# Side-chain changes in a minibinder against 7,8-dihydroneopterin aldolase

The target was a bacterial 7,8-dihydroneopterin aldolase.

Target sequence: MTDRLLLDDVRFYGQHGVTPAEREVGAWYSVDAELGIDLSAACVSDDLAATIDYHRVAQRIVEIGTGPPVNLIERLAGMIAESLLREFPARDVRVRVRKLTPPLGFIGTPGVELMRTR

Starting binder: MTIRAKAVKYYEEMKKNKDKIPEEFKRRFRRAVRKYENPNASPERADLLLEQALRIGEKLKKKTDEEAEKFIEDYNEEFLRTFIKIGKEALR

The two are predicted to dock like this:
Amino acid sequence: MTDRLLLDDVRFYGQHGVTPAEREVGAWYSVDAELGIDLSAACVSDDLAATIDYHRVAQRIVEIGTGPPVNLIERLAGMIAESLLREFPARDVRVRVRKLTPPLGFIGTPGVELMRTR
Amino acid sequence: MTIRAKAVKYYEEMKKNKDKIPEEFKRRFRRAVRKYENPNASPERADLLLEQALRIGEKLKKKTDEEAEKFIEDYNEEFLRTFIKIGKEALR
Repeated sequence: MTDRLLLDDVRFYGQHGVTPAEREVGAWYSVDAELGIDLSAACVSDDLAATIDYHRVAQRIVEIGTGPPVNLIERLAGMIAESLLREFPARDVRVRVRKLTPPLGFIGTPGVELMRTR
Repeated sequence: MTIRAKAVKYYEEMKKNKDKIPEEFKRRFRRAVRKYENPNASPERADLLLEQALRIGEKLKKKTDEEAEKFIEDYNEEFLRTFIKIGKEALR
């Protein structure tokens, strides 16, 4: 009933951050995405047209992540979620963005996870 | 030596070692990351940190003294000091 297309660990080097130095240096990011879609037809037909092309989804995430910088990973996650809902036939999306190499004195990986429905 | 001078010095030496002996230098860098950043750091995490360290060094090297001082003030100094420790260890 709630089939999902999954992409884990879509990586890119992005120039996001609040300070000029942080934006100049950039960081590695990882994005996980889940797209809600009924996969019943694709499971039978073996037709790409009956599903969402995950290669295209990954490309779009990287295009957004390497595009114009933003201040917050919350904003980045929101932009990704809105674009995926707009551009693909998903009923809903879950997007998790993690900043893998923040300049935080090697304190963990900050991240956000959000869900959006259309 | 100042933080800037150390960072640029170790950047230049790391770049040379990565160019000459890339697989051996990656192994050394991975060990240094486990020592100073996270004892459970994956090889992949260490490789990402190496790429970032080289980017930081490259940018610092291209700056004037005044620009570098401002960059260090705006960026995380403790993070830079940790990279310096990692670089020094990897080059031993």

All structures and changes in binding come from a model's prediction for each variant, and none was measured.

## Candidate 1: N76L

Relative to the starting design, the first incumbent, N76L was predicted to give an equivalent binder. N76, in a binder loop, had lain against the target's P103 and hydrogen-bonded to its backbone. Leucine gave up that bond but added nonpolar contact with the target's A21 and V25. The binder also shifted, with its F71 and Y75 leaving A21 and its K59 bonding to the backbone of the target's E24. Gains and losses apparently cancelled, and N76 was retained.

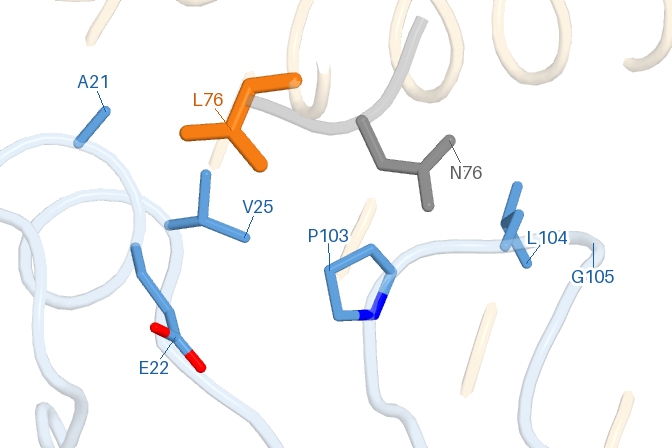
N76L near the target's A21, V25 and P103, with the old side chain in gray, the new one in orange and target residues in blue. Here and below, any dashes link polar atoms that lie close in one sampled model; the description keeps to bonds found in a majority of the models.

## Candidate 2: Q52L/N76R

When Q52L/N76R was examined, computed binding was essentially unaffected. Q52, on the binder's third helix, had hydrogen-bonded to the target's T101 and to the backbone at G26 and T101. Leucine offered only nonpolar contact with T101, while arginine at 76 merely grazed the target's P103 and L104. The original hydrogen bonds at both positions thus seemed dispensable, although the pair brought no advantage and was dropped.

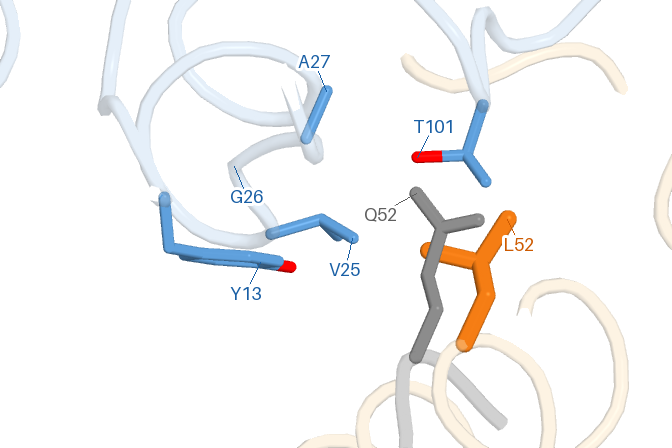
Q52L beside the target's V25, G26 and T101.

## Candidate 3: Q52H

With Q52H swapped in, the design was expected to bind much like the incumbent. Histidine rested against the target's T101 and exchanged the glutamine's hydrogen bonds for one to the target's Y13. The binder's L48 lost a backbone bond to the target's W28, and its L49 lost contact with T101. The site evidently accepted more than one polar arrangement, and Q52 stayed.

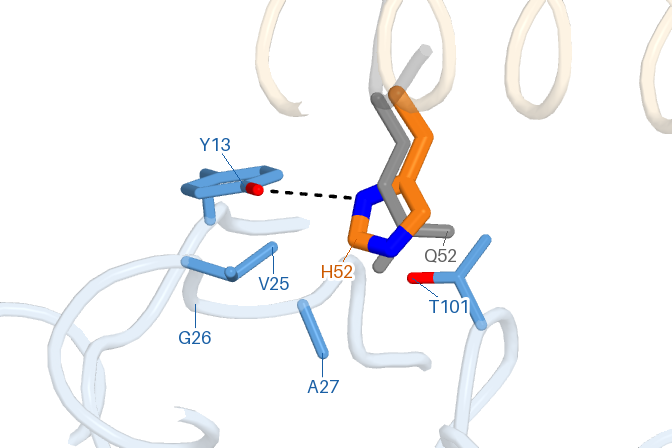
Q52H among the target's Y13, G26 and T101.

## Candidate 4: E37M

Carrying E37M, the binder rose in predicted affinity. E37, on the second helix, had only brushed the target's F106, whereas methionine settled against G105. Glycine leaves the backbone exposed, and a flexible nonpolar chain can probably cover it more cheaply than a carboxylate, which must shed water. Other contacts moved too: the binder's R45 reached the target's I107 and G108, while its N76 lay less closely against P103. The candidate became the incumbent.

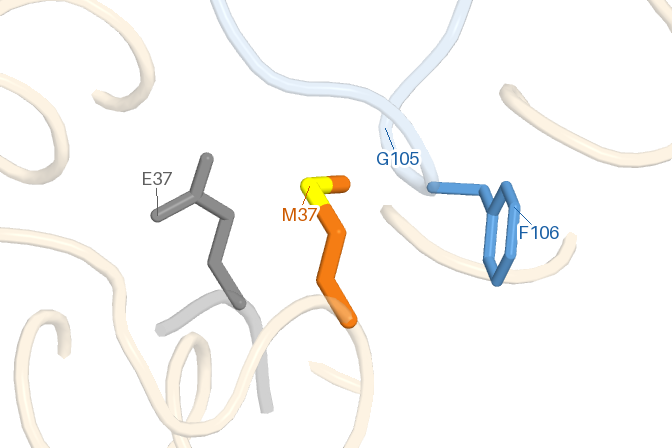
E37M next to the target's G105 and F106.

## Candidate 5: L49Y

Against the new incumbent, L49Y was predicted to leave binding about the same. Tyrosine preserved this third-helix position's contact with the target's T101 and added a hydrogen bond to the backbone of P102. The binder's N38 also bonded to the target's G105 backbone. Interfacial hydrogen bonds replace bonds to water, which may explain the lack of net gain. Leucine was kept.

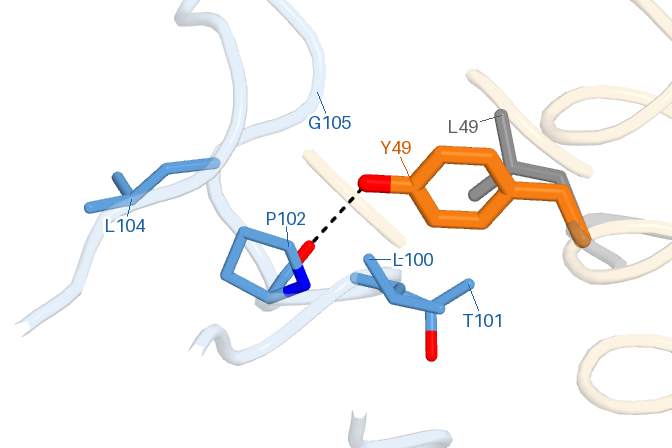
L49Y alongside the target's T101 and P102.

## Candidate 6: E51Q

The model estimated that E51Q did not appreciably change binding. Glutamate and glutamine at this third-helix position both lay against W28, on a target strand, and hydrogen-bonded to it. Either can accept a bond from an indole NH, so the negative charge appeared unnecessary. E51 remained.

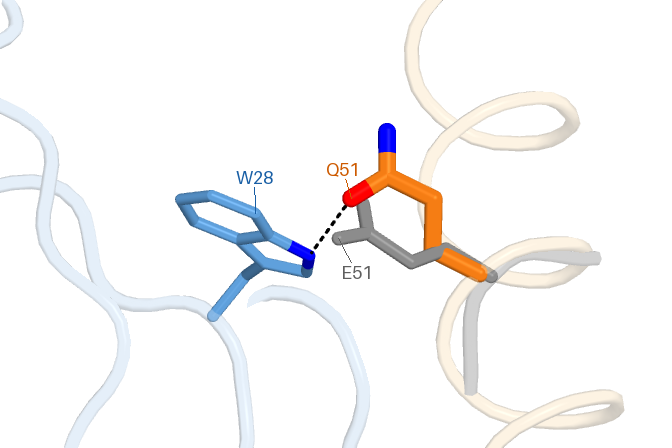
E51Q with the target's W28.

## Candidate 7: Q52K/Y75S

Compared with the incumbent, Q52K/Y75S made a far poorer binder in the prediction. Q52 had contacted the target's V25, G26 and T101, and Y75, on the binder's fourth helix, had spanned the target's A21, E22, V25 and P103. The variant could not be placed reliably on the target, so its contacts were unknown. Serine could hardly replace a ring bridging a helix and a loop, and lysine may have brought a charge into a sheltered site. Either could have been responsible, and both were discarded.

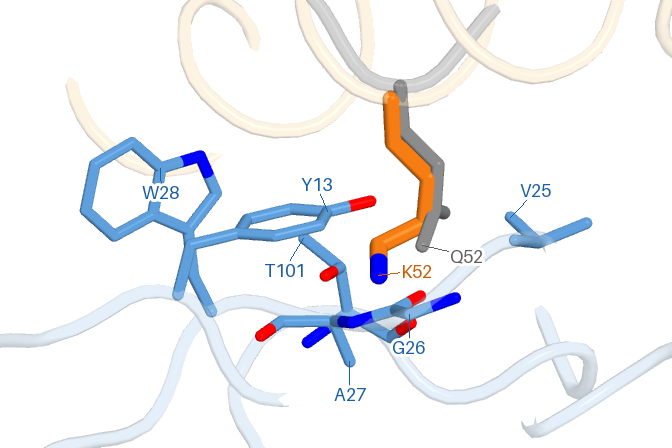
Q52K laid onto the earlier design's pose, near the target's V25, G26 and T101.

## Candidate 8: R55K

R55K was examined next and had little effect on modelled binding. On the third helix, lysine leaned against the target's Y13 as arginine had. Both have a long aliphatic stem and a positive tip, features that suit an aromatic neighbour. The incumbent kept R55.

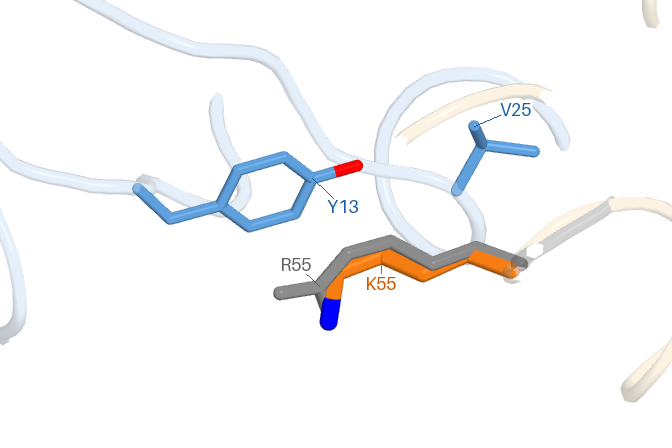
R55K beside the target's Y13 and V25.

## Candidate 9: Q52V/F79Y

Swapping in Q52V/F79Y yielded a stronger predicted binder. Valine abandoned the hydrogen bonds of Q52 and simply nestled against the target's T101. On the binder's fifth helix, F79 had covered the target's P103, L104 and G105; tyrosine kept contact with P103 and G105 and added a hydrogen bond to the P102 backbone.

A compact nonpolar residue at 52 and a ring anchored by its hydroxyl at 79 were both plausible benefits. Neither was tried alone, however, and L49Y had bonded to the same target residue without profit. The pair was carried forward together in the new incumbent.

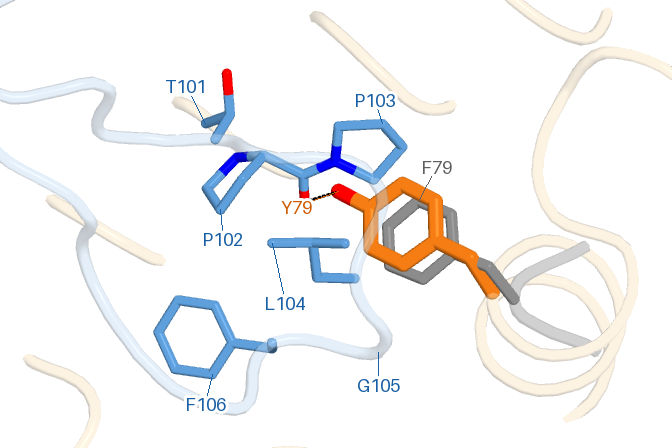
F79Y along the target's P102, P103, L104 and G105.

## Candidate 10: F71Q

Once the binder carried F71Q, its predicted affinity fell steeply. F71, on the fourth helix, had rested on A21 and V25 of the target's helix. Glutamine made only glancing contact with these residues and E24. Their small aliphatic side chains offer nothing for an amide to bond to, so the broad nonpolar ring was probably what this patch required. F71 was retained.

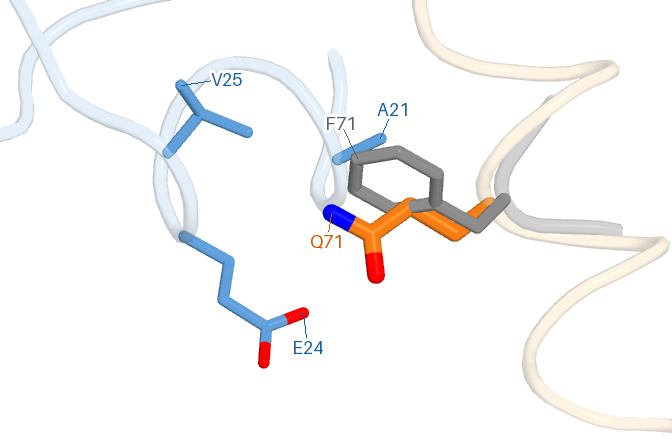
F71Q facing the target's A21, E24 and V25.

## Candidate 11: R55S

Set against the incumbent, R55S was predicted to leave a poorer binder. In this incumbent, R55 both lay against the target's Y13 and hydrogen-bonded to it. Serine lost Y13 and scarcely reached the target's V25. Since lysine had been tolerated earlier, length, perhaps with positive charge, seemed to matter more than arginine itself. The change was rejected.

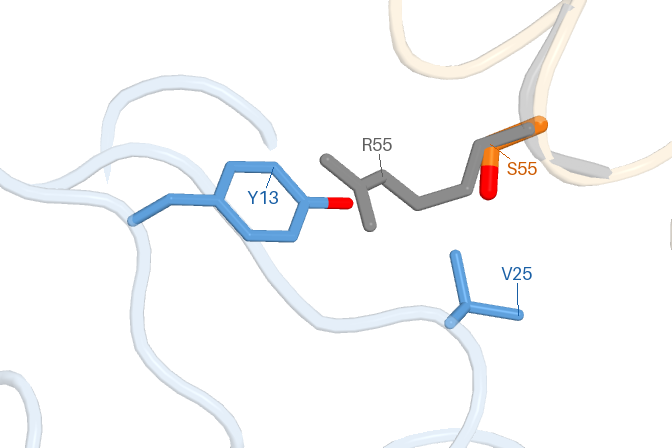
R55S near the target's Y13 and V25.

## Candidate 12: G87A

By the model's estimate, G87A left binding roughly as it was. Neither residue at this fifth-helix position made lasting contact with the target. Alanine generally favors a helix more than glycine does, but no benefit showed at the interface, and G87 stayed.

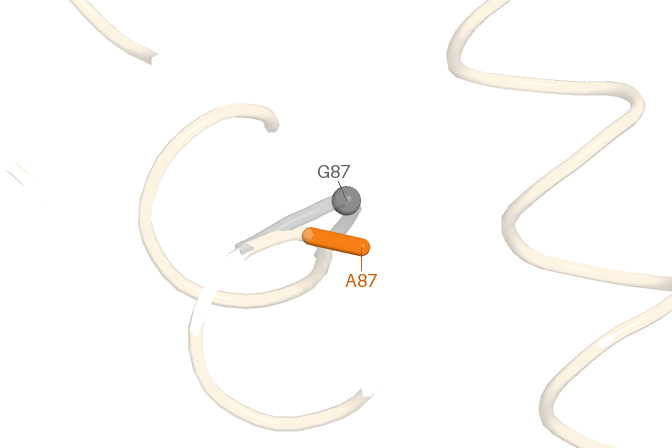
G87A, with no target residue close enough to be drawn.

## Candidate 13: V52T/K63I

Relative to the incumbent, V52T/K63I gave a much poorer computed binder. Threonine resembles valine in shape but has a hydroxyl in place of a methyl, and snug contact with the target's T101 dwindled to a light touch on T101 and V25. Isoleucine at binder loop position 63 lost the salt bridge to the target's E24 and found no other partner. The binder's K59 formed a salt bridge to E24 instead, evidently without making up the deficit. The looser fit, the missing lysine or both could have caused the decline, and neither change was kept.

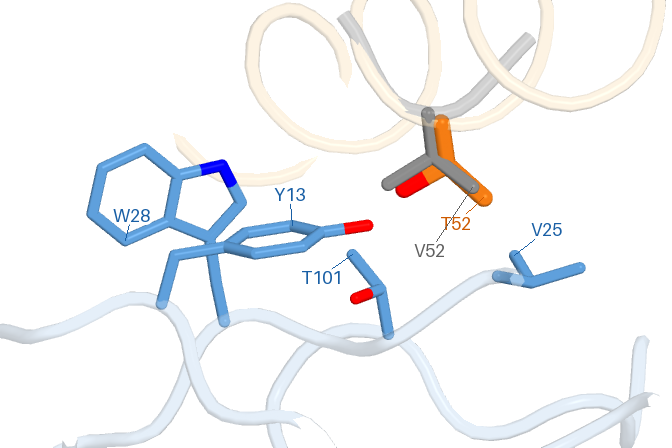
V52T near the target's V25 and T101.

## Candidate 14: R45K/K59R

On examination, R45K/K59R left predicted binding nearly unchanged. Both third-helix positions stayed positive. R45 had only skimmed the target's L100 and T109 in this incumbent, whereas lysine lay against L100 and bonded to the backbone at L100 and G108. Arginine at 59 added a salt bridge to the existing contact with the target's E24. The richer contacts did not account for the flat result, and the incumbent stood.

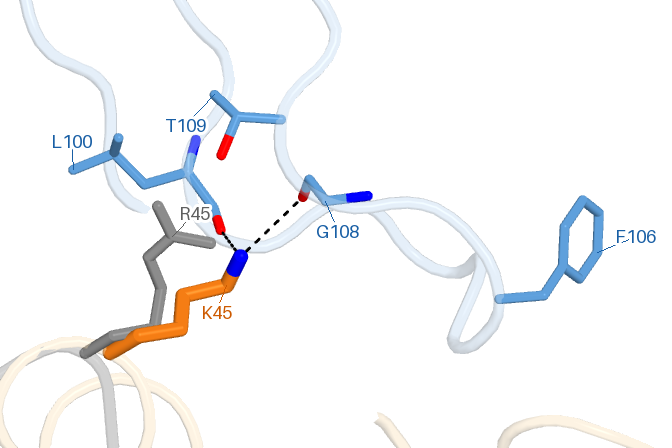
R45K beside the target's L100, G108 and T109.

## Candidate 15: L48W/D74T

With L48W/D74T swapped in, the binder ended up far weaker in the model. L48, on the third helix, had fitted against the target's W28 and L100; tryptophan touched both and extended to R11. On the fourth helix, D74 had made a backbone hydrogen bond with the target's T19, while threonine only grazed T19 and A21. The indole may have crowded its site, or the lost bond may have mattered, but the two effects could not be separated. Both changes were discarded.

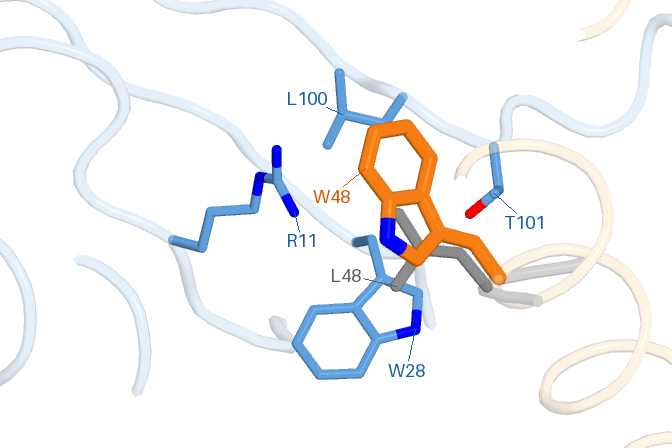
L48W among the target's R11, W28 and L100.

## Candidate 16: F25I

When the binder carried F25I, its predicted affinity rose. Position 25 lay on the binder's second helix, and neither phenylalanine nor isoleucine there touched the target consistently, so contacts did not explain the gain. An indirect effect on how the binder's helices fitted together was possible. The candidate became the incumbent.

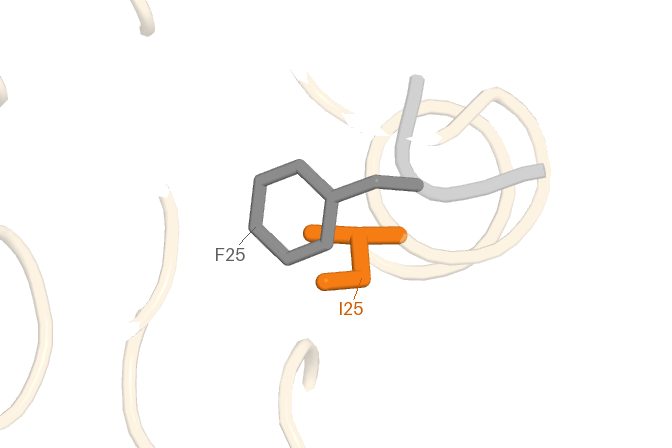
The binder's F25I, with no target residue near enough to be shown.

## The final design

The best design combined F25I, E37M, Q52V and F79Y. It was predicted to bind far better than the starting design, and its interface was modelled with confidence.

Final binder: MTIRAKAVKYYEEMKKNKDKIPEEIKRRFRRAVRKYMNPNASPERADLLLEVALRIGEKLKKKTDEEAEKFIEDYNEEYLRTFIKIGKEALR

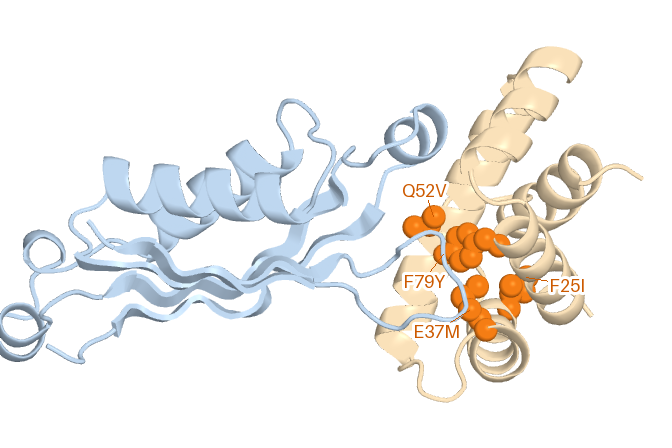
The whole final complex, with the target in pale blue, the binder in pale orange and the side chains that differ from the start as orange spheres.

## What the predictions favored

The predictions favored nonpolar cover for the target's helix at A21 and V25 and its loop from L100 to G105. The clearest single cases were the binder's F71, whose ring lay over A21 and V25, and M37 against G105. Y75 bridged the helix and loop, though its role was never isolated. V52 against T101 and Y79 along P102 to G105 were favored as a pair.

The polar positions allowed more latitude. Binder position 55 needed a long side chain, arginine or lysine, for the target's Y13, and position 51 took glutamate or glutamine beside W28. Positive residues at 59 and 63 complemented the target's E24, while the binder's E44 paired with the target's R11 and was never varied.

The changes to avoid were glutamine at 71, serine at 55, and the combinations Q52K/Y75S, V52T/K63I and L48W/D74T. Extra hydrogen bonds or salt bridges did not reliably improve predicted binding, whereas isoleucine at binder position 25 did so from outside the interface.